Q: The target is the gliding motility lipoprotein GldH from Bacteroides, though the sequence may be one domain of it.

Target sequence: MISKLRNSIIITLSTLFLFSCENGSVYHSFKHVNPKGWSKHDTLSFEIGLKETAYRYNIRAQIRNLSSYAYQDLYLCIKSNIPDSTIWQTDTIKFQLINKEGEIIGKGWGDLYELSVPYRENILVKPGKYTIKISHEMKDNYLKGINDVGIKVE

The starting binder, a 66-residue minibinder: DEVELLGAKIEDGILSIRYRENGIYSELELPEAYLIKNYGVSKEMIKEDFKKYMKLFKEWKKKQSQ

Modelled complex:
Amino acid sequence: MISKLRNSIIITLSTLFLFSCENGSVYHSFKHVNPKGWSKHDTLSFEIGLKETAYRYNIRAQIRNLSSYAYQDLYLCIKSNIPDSTIWQTDTIKFQLINKEGEIIGKGWGDLYELSVPYRENILVKPGKYTIKISHEMKDNYLKGINDVGIKVE
Amino acid sequence: DEVELLGAKIEDGILSIRYRENGIYSELELPEAYLIKNYGVSKEMIKEDFKKYMKLFKEWKKKQSQ
């Protein structure tokens, strides 16, 4: 009886482990910034390794803000060499975090609110190493109220 | 929906093109070797003609959408 139960537990745990893997993305990472002051010169770097044959991906930028964020918008400077590692492109993108009614747009999880927006859609990318760099483009030298910035490739 | 070219320059062998598209400000950095290989242009041609930068940019944009 004990050996049958142990073997069943082992098989069940192995099956749960296999199905507990996150599906739907090949890269998903958040970088923490100091919510008491994200320096204007602090550039977050995301190193993305893609090992499959050439495939079409969607890339989302993600932001976790506190309710203490003082502006409606967050301007980010996103510099990337995906999908061609020899070509760099820099985009200055506005993210609306708080609407005109003063409501936080992101989905709340405790004290944090997460917003996820498209950055690149349906792009063909060869296997390789790529880099996405993110900094803020607000006037503040130290921006308050941002906790994490993320990149998801799926 | 409109793309507006804001400027272009060559510095240290890199063509930098600044533009605005759908309210987004962007800068594209094309290395000289990339331009020679993919568009057959010389250093001399790139440095001398803003209209050629606009043409190269439009061709690059079309290629990326495919």

A: The structures and the verdicts on binding here are both computed, the verdicts from scores on modelled interfaces; nothing has been measured.

Q: The first candidate is Glu27→Gln/Leu30→Phe. What do those binder residues do beforehand?

A: Both sit on strand 3. Glu27 pairs backbone to backbone with the target's Thr90, and Leu30 packs against the target's Ile87. The pair is computed to be roughly neutral, so the starting design remains the current lead. Gln27 keeps the backbone pairing and Phe30 still covers Ile87. Binder Leu28 and Trp60 also gain packing, on the target's Gln89 and Ile87. Probably the swaps cost little because position 27 works through its backbone and Phe30 is still hydrophobic.

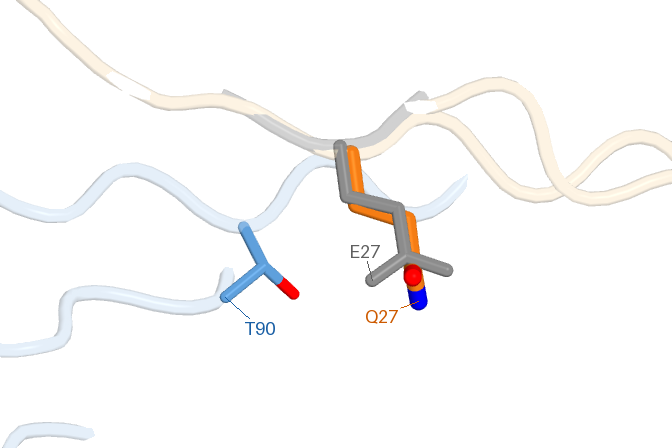
Close-up of Glu27→Gln, with the old side chain in gray, the new one in orange and the target's Thr90 in blue. Dashes in these pictures mark polar contacts in a single prediction; only those that persist from model to model count as bonds in the text.

Q: Next, Ser26→Ile/Glu29→Met, also on strand 3?

A: In the current lead, Ser26 hydrogen-bonds to the target's Asp91. Glu29 forms a salt bridge with the target's Lys79, pairs through its backbone with Trp88 and packs on that tryptophan. The calculation strongly disfavors this candidate, and the lead stands. The new side chains have no reliable placement. A likely reason is that both replacements are nonpolar, giving up a hydrogen bond and a charge; the two losses can't be separated.

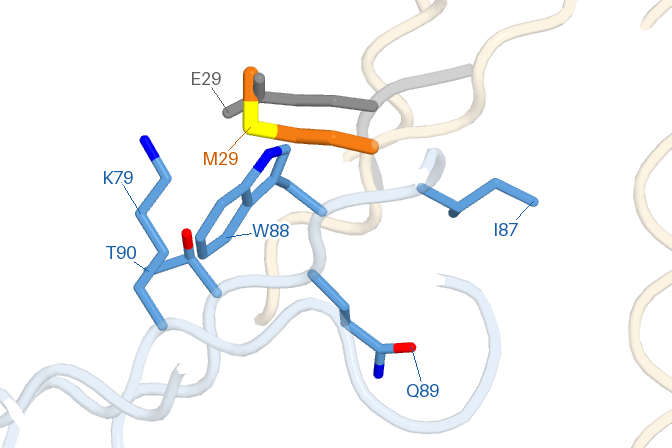
Close-up of Glu29→Met laid onto the earlier design's pose, with the target's Lys79, Ile87, Trp88, Gln89 and Thr90.

Q: What about a smaller change at the serine, Ser26→Ala, joined to Tyr34→Val on helix 1?

A: Ser26 still bonds to the target's Asp91 before the change, and Tyr34 packs on Ile87. Together the mutations are predicted to weaken binding greatly, so neither is kept. The model gives no dependable contacts for either. Alanine can't replace the serine's hydroxyl, and valine is smaller than tyrosine and not aromatic; either loss may matter.

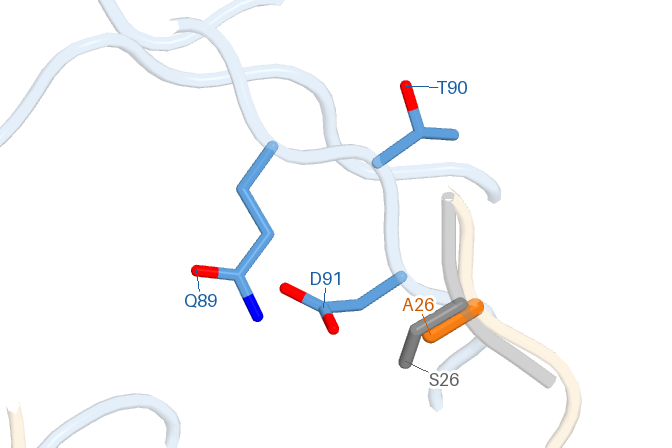
Close-up of Ser26→Ala, with the target's Gln89, Thr90 and Asp91.

Q: Then Glu27→Pro/Gln66→Ile. Position 66 is in the C-terminal loop?

A: Yes, and there the backbone of Gln66 hydrogen-bonds to the target's Arg56, while Glu27 has its backbone pairing with Thr90. The result is a large predicted loss; the lead is unchanged. No trustworthy new interface emerges. Proline has no backbone N–H and fits poorly in a paired strand, which probably hurts at 27, though the contribution of Ile66 is unknown.

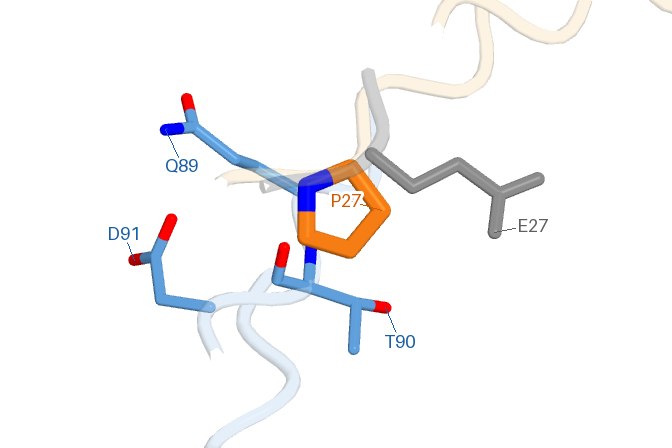
Close-up of Glu27→Pro laid onto the earlier design's pose, with the target's Gln89, Thr90 and Asp91.

Q: And Tyr19→Met/Glu29→Leu?

A: Tyr19, on strand 2, hydrogen-bonds to the target's Gln89. Glu29 has its salt bridge to Lys79 and its contacts with Trp88. This candidate is computed to be highly unfavorable and is dropped. Where the new side chains would settle is unclear. Leucine, like methionine earlier, has no charge to offer Lys79, a plausible part of the problem, but the change at 19 is not isolated.

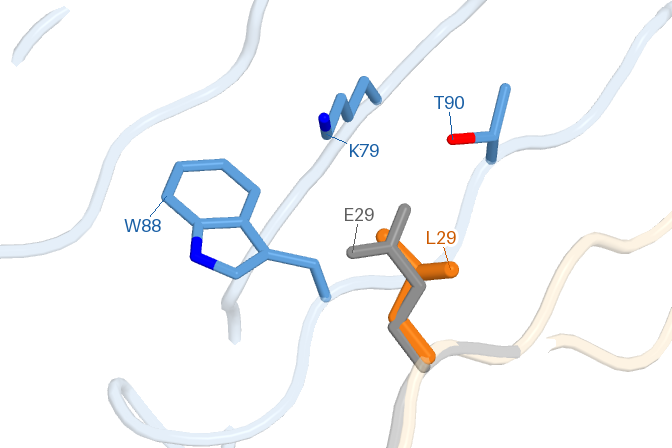
Close-up of Glu29→Leu laid onto the earlier design's pose, with the target's Lys79, Trp88 and Thr90.

Q: Leu30→Phe returns, now with Tyr34→Gln. Both old residues pack on the target's Ile87, don't they?

A: They do, from strand 3 and helix 1. The calculation disfavors the pair, a plain loss rather than a drastic one, and the lead holds. The contacts of the new side chains can't be read with confidence. Since Phe30 was roughly neutral in other company, the polar glutamine facing Ile87 is the likelier culprit, though not a proven one.

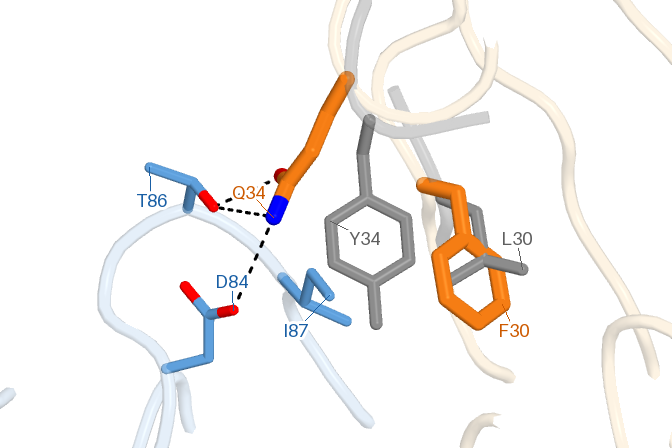
Close-up of Tyr34→Gln and Leu30→Phe, with the target's Asp84, Thr86 and Ile87.

Q: Now Tyr25→Leu/Glu27→Lys, two neighbors-but-one on strand 3?

A: Beforehand, Tyr25 pairs through its backbone with the target's Thr92, and Glu27 does the same with Thr90. The double mutation is predicted to strengthen binding, and both changes are carried forward into a new current lead. Both backbone pairings survive with Leu25 and Lys27 in place. The listed contacts at these two positions therefore don't explain the gain, nor do they show which mutation brings it.

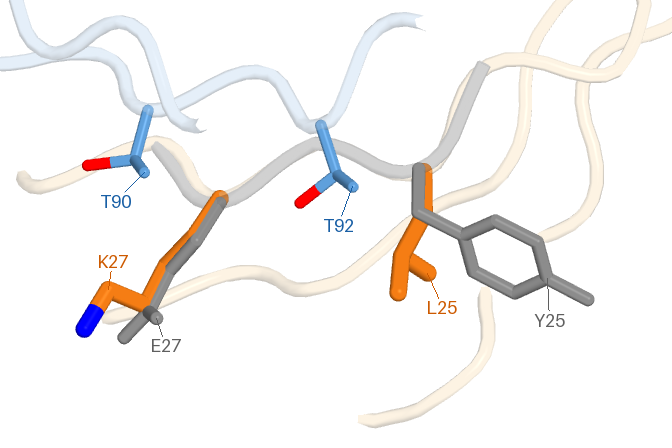
Close-up of Tyr25→Leu and Glu27→Lys, with the target's Thr90 and Thr92.

Q: On that lead, what of Glu29→Phe/Leu30→Ala?

A: Glu29 still pairs with the target's Trp88 and packs on it, though its salt bridge to Lys79 no longer appears in this lead's model. Leu30 packs on Ile87. The verdict is a large predicted loss, and the lead keeps both old residues. The modelled arrangement is too uncertain to assign new contacts. Alanine offers much less hydrophobic surface to Ile87, one possible reason; Phe29 also gives up the acid.

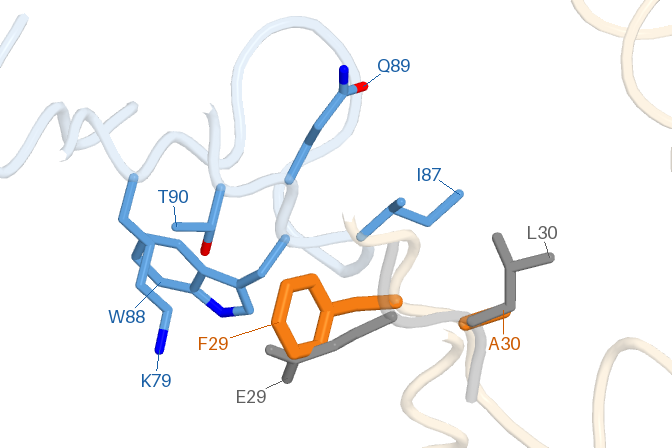
Close-up of Glu29→Phe and Leu30→Ala laid onto the earlier design's pose, with the target's Lys79, Ile87, Trp88, Gln89 and Thr90.

Q: Would larger aromatics do anything, as in Leu28→Trp/Gln66→Tyr?

A: Leu28, on strand 3, makes only light contact with the target's Ile87, Trp88 and Gln89. Gln66 holds Arg56 through its backbone. This pair is computed to be very unfavorable, leaving the lead as it was. No new contact can be trusted. Tryptophan is much bulkier than leucine and may not fit beside that stretch of the target, but Tyr66 could share the blame.

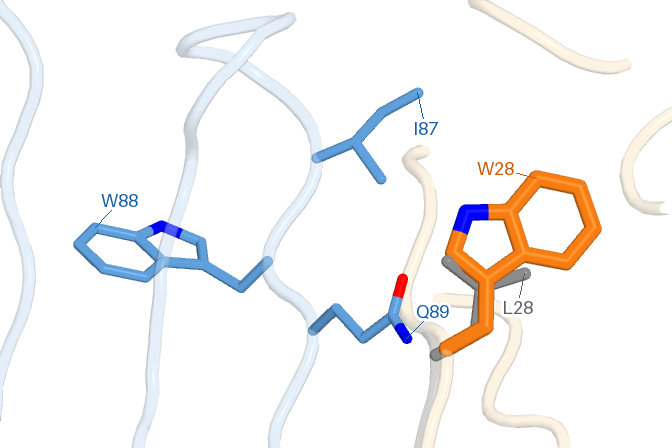
Close-up of Leu28→Trp laid onto the earlier design's pose, with the target's Ile87, Trp88 and Gln89.

Q: Next, Tyr19→Phe, which removes a hydroxyl, plus Phe50→Arg on helix 3?

A: Tyr19 hydrogen-bonds to the target's Gln89, while Phe50 has no steady contact with the target. The candidate is favored by the calculation and becomes the current lead, with both mutations kept. Phe19 now only grazes Gln89, and Arg50 still has no lasting target contact. So the tyrosine's hydrogen bond seems dispensable, at least in this combination. The contacts don't show where the gain comes from.

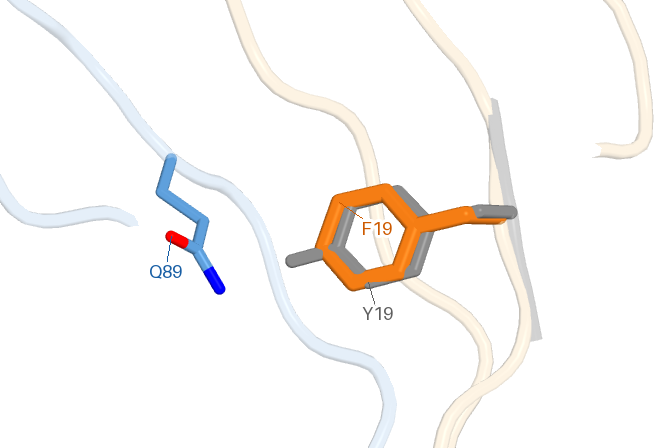
Close-up of Tyr19→Phe, with the target's Gln89.

Q: Then Ser26→Tyr/Lys27→Asn, side by side on strand 3?

A: Ser26 bonds to the target's Asp91, and Lys27 pairs by backbone with Thr90. Binding is predicted to weaken greatly, so serine and lysine stay. Neither new residue has a clear position at the interface. Tyrosine does carry a hydroxyl, but it is far larger than serine, so size may be the trouble at 26; Asn27 may also contribute.

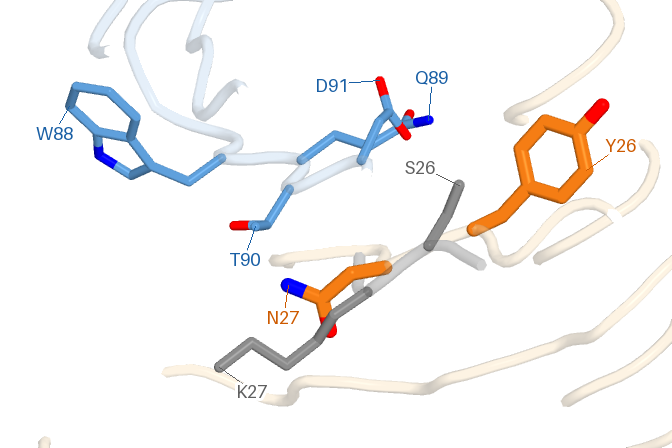
Close-up of Lys27→Asn and Ser26→Tyr laid onto the earlier design's pose, with the target's Trp88, Gln89, Thr90 and Asp91.

Q: How about the strand's lighter contacts, with Ile24→Leu/Pro31→Gln?

A: Ile24 lightly touches the target's Asp91, Thr92 and Ile93; Pro31 does likewise with Thr86 and Ile87. Even so, the calculation disfavors the change by a wide margin, and the lead remains. The new contacts are unresolved. Ile24→Leu is a modest swap, whereas glutamine puts a polar, flexible side chain where a rigid proline was, so Pro31 is the more likely sore point.

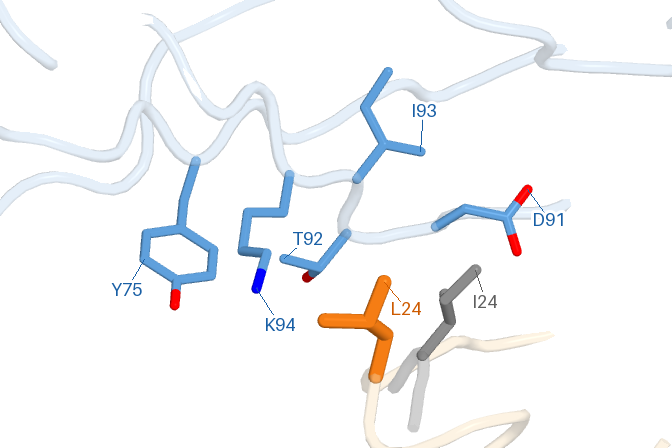
Close-up of Ile24→Leu, with the target's Tyr75, Asp91, Thr92, Ile93 and Lys94.

Q: And Pro31→Gln with Glu29→Arg instead?

A: In the lead, Glu29 pairs with the target's Trp88 and packs on it, and Pro31 lightly touches Thr86 and Ile87. This is another large predicted loss, and neither mutation is adopted. The model leaves the altered residues without a firm placement. Arginine reverses the charge at 29, which may be unwelcome near the target's Lys79, but Gln31 is again part of a failing pair.

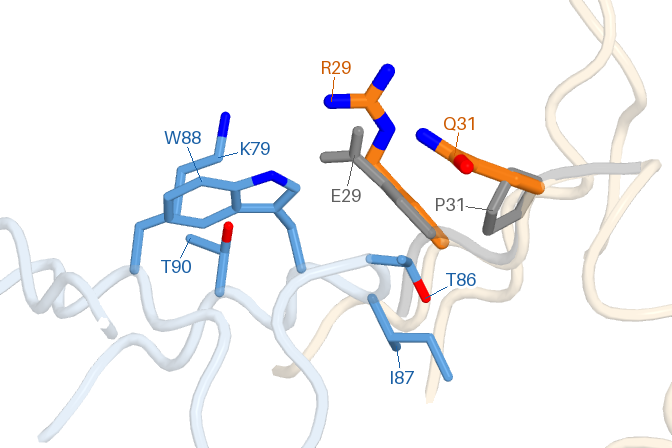
Close-up of Glu29→Arg and Pro31→Gln laid onto the earlier design's pose, with the target's Lys79, Thr86, Ile87, Trp88 and Thr90.

Q: Ser26→Gly/Leu30→Ile looks gentler. How does it fare?

A: Ser26 has its hydrogen bond to the target's Asp91, and Leu30 its packing on Ile87. The pair is nevertheless computed to be strongly unfavorable, and the lead is retained. Nothing dependable can be said about the new contacts. Glycine has no side chain to reach Asp91 and loosens a strand, a probable cause, with Ile30 an unseparated second factor.

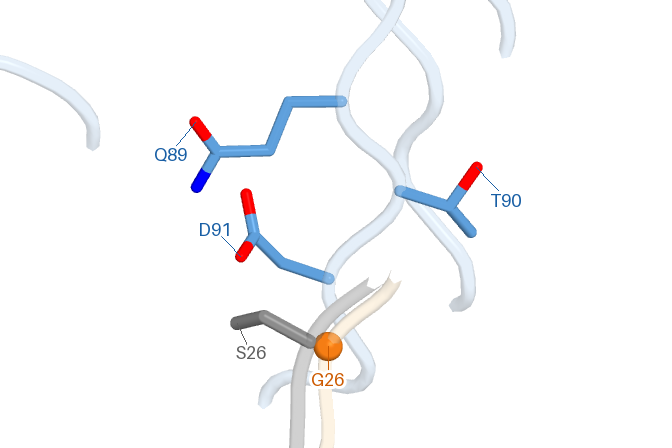
Close-up of Ser26→Gly, with the target's Gln89, Thr90 and Asp91.

Q: Leu25→Val/Leu30→Gln, then?

A: Leu25 pairs through its backbone with the target's Thr92, and Leu30 packs on Ile87. Binding is predicted to weaken sharply; both leucines stay. The interface is not modelled clearly enough to list replacements for those contacts. A polar glutamine is a poor match for Ile87, the simplest explanation, though Val25 isn't cleared.

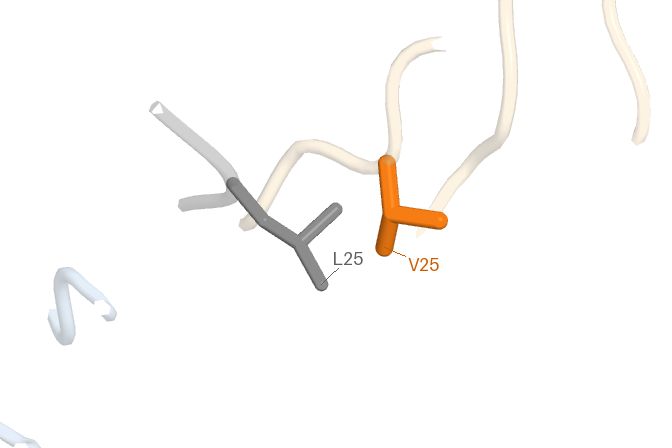
Close-up of Leu25→Val laid onto the earlier design's pose, with no target residue close enough to be drawn.

Q: Away from the strand, what about Glu48→Lys on helix 2 with Gln64→Met on helix 3?

A: Glu48 has no steady target contact, and Gln64 only brushes the target's Pro83. This brings a predicted gain, and Lys48 and Met64 join the current lead. The contact picture hardly changes: Lys48 remains clear of the target and Met64 still touches Pro83 lightly. Methionine's nonpolar side chain may suit proline better than glutamine does, but the share due to Lys48 is unknown.

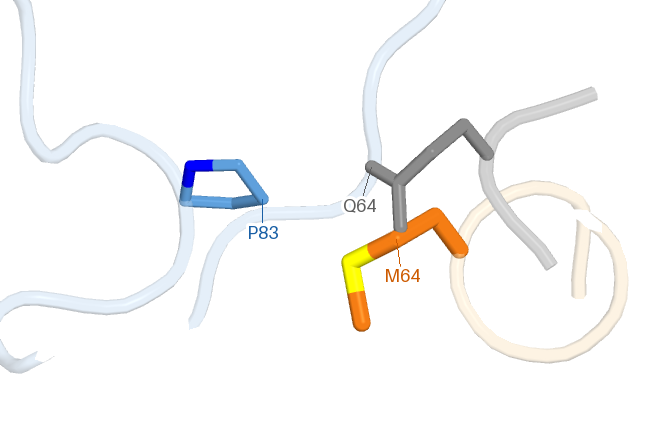
Close-up of Gln64→Met, with the target's Pro83.

Q: Back on strand 3, Lys27→Asn/Glu29→Trp?

A: Lys27 pairs by backbone with the target's Thr90; Glu29 pairs with Trp88 and packs on it. The calculation heavily disfavors the candidate, so the lead is untouched. The new side chains can't be placed reliably. Tryptophan is bulky and uncharged where a glutamate sat, a likely handicap, while Asn27 has now appeared in two failing pairs.

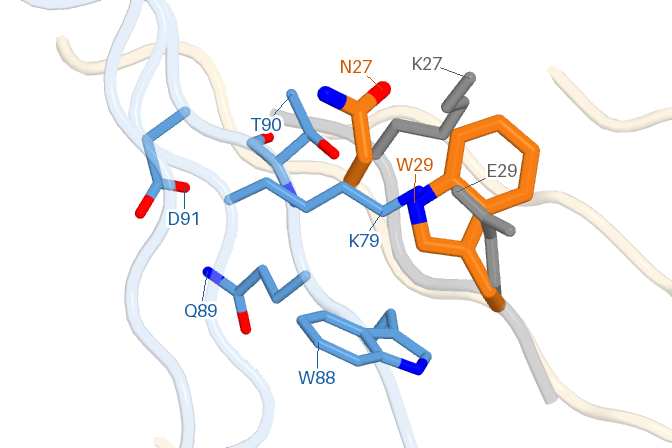
Close-up of Glu29→Trp and Lys27→Asn laid onto the earlier design's pose, with the target's Trp88, Gln89, Thr90 and Asp91 and Lys79.

Q: Lys27→Arg keeps the positive charge. What happens when it comes with Tyr34→Met?

A: Lys27 has the Thr90 backbone pairing, and Tyr34 packs on the target's Ile87. The outcome is a large predicted loss, and the lead survives. Yet Arg27 keeps the pairing and also packs on Thr90, Met34 still covers Ile87, and binder Leu28 and Trp60 gain packing there. The one visible loss is Glu29's packing on Trp88. That seems too little to explain so large a drop.

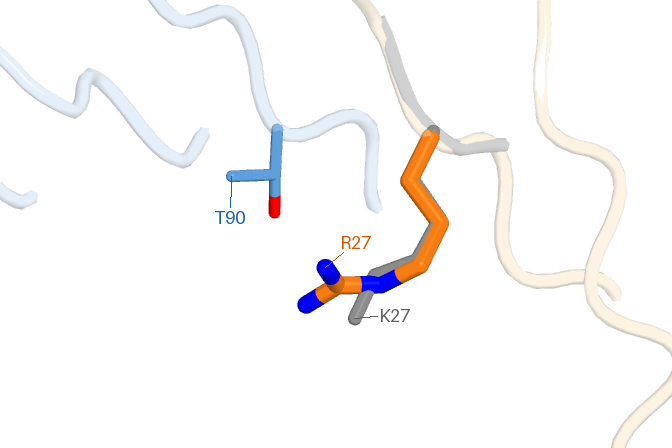
Close-up of Lys27→Arg, with the target's Thr90.

Q: And Glu29→Gln/Gln66→Met?

A: Glu29 pairs with and packs on the target's Trp88; the backbone of Gln66 bonds to Arg56. The pair is predicted to weaken binding greatly and is not carried forward. Gln29 keeps the backbone pairing but loses the packing, Met66 keeps the bond to Arg56, and binder Trp60 gains packing on Ile87. Losing the negative charge at 29 may be what hurts, since the backbone contacts persist.

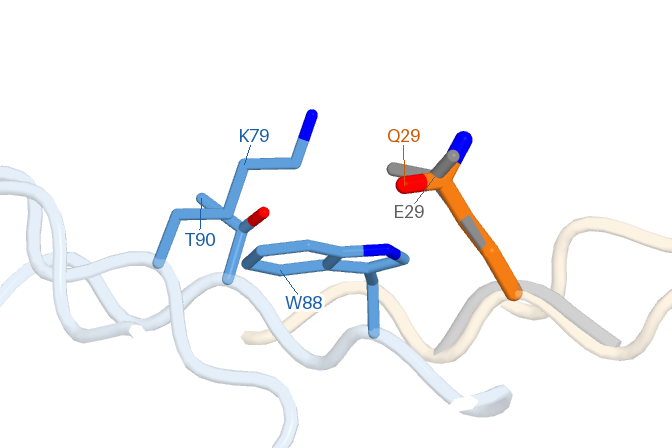
Close-up of Glu29→Gln, with the target's Lys79, Trp88 and Thr90.

Q: Which design is best overall, then?

A: The lead carrying Tyr19→Phe, Tyr25→Leu, Glu27→Lys, Glu48→Lys, Phe50→Arg and Gln64→Met, with a large predicted gain over the start and a confidently modelled interface.

Final sequence: DEVELLGAKIEDGILSIRFRENGILSKLELPEAYLIKNYGVSKEMIKKDRKKYMKLFKEWKKKMSQ

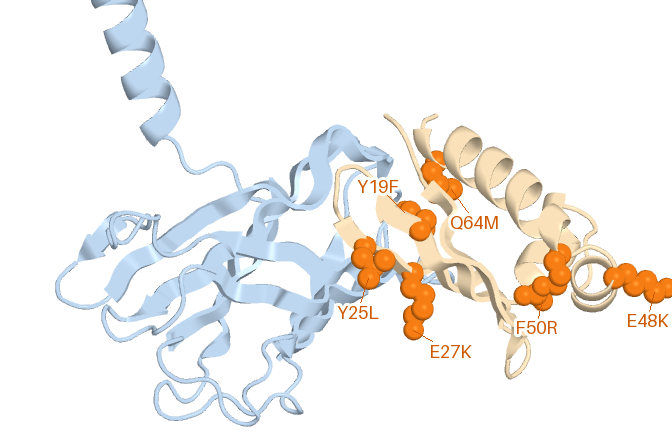
The whole final complex, with the target in pale blue, the binder in pale orange and the side chains that differ from the start as orange spheres.

Q: What does this target want from a binder?

A: The predictions favor a binder strand that pairs by backbone with the target's Trp88, Thr90 and Thr92, through binder positions 29, 27 and 25. Leucine at 25 and lysine at 27 belong to the favored design; proline, asparagine and arginine at 27 all appear in losing pairs.

At 26, they favor keeping the small, hydroxyl-bearing serine facing Asp91: alanine, glycine, isoleucine and tyrosine all come with large losses. At 29, they favor glutamate, since every replacement tried, whether nonpolar, aromatic, positive or merely uncharged, sits in a strongly disfavored pair. Its salt bridge to Lys79 is absent from the final model, so the reason remains open.

Around Ile87, leucine at 30 and tyrosine at 34 are the safest choices. Phenylalanine at 30 was tolerated once; small or polar residues there are best avoided. Proline at 31 is also worth keeping. At 66 the backbone makes the contact with Arg56, and the effect of its side chain is unsettled.

Position 19 can lose its hydroxyl, and methionine at 64 is compatible with Pro83. Because mutations came in pairs, these are leanings for each position, not isolated effects.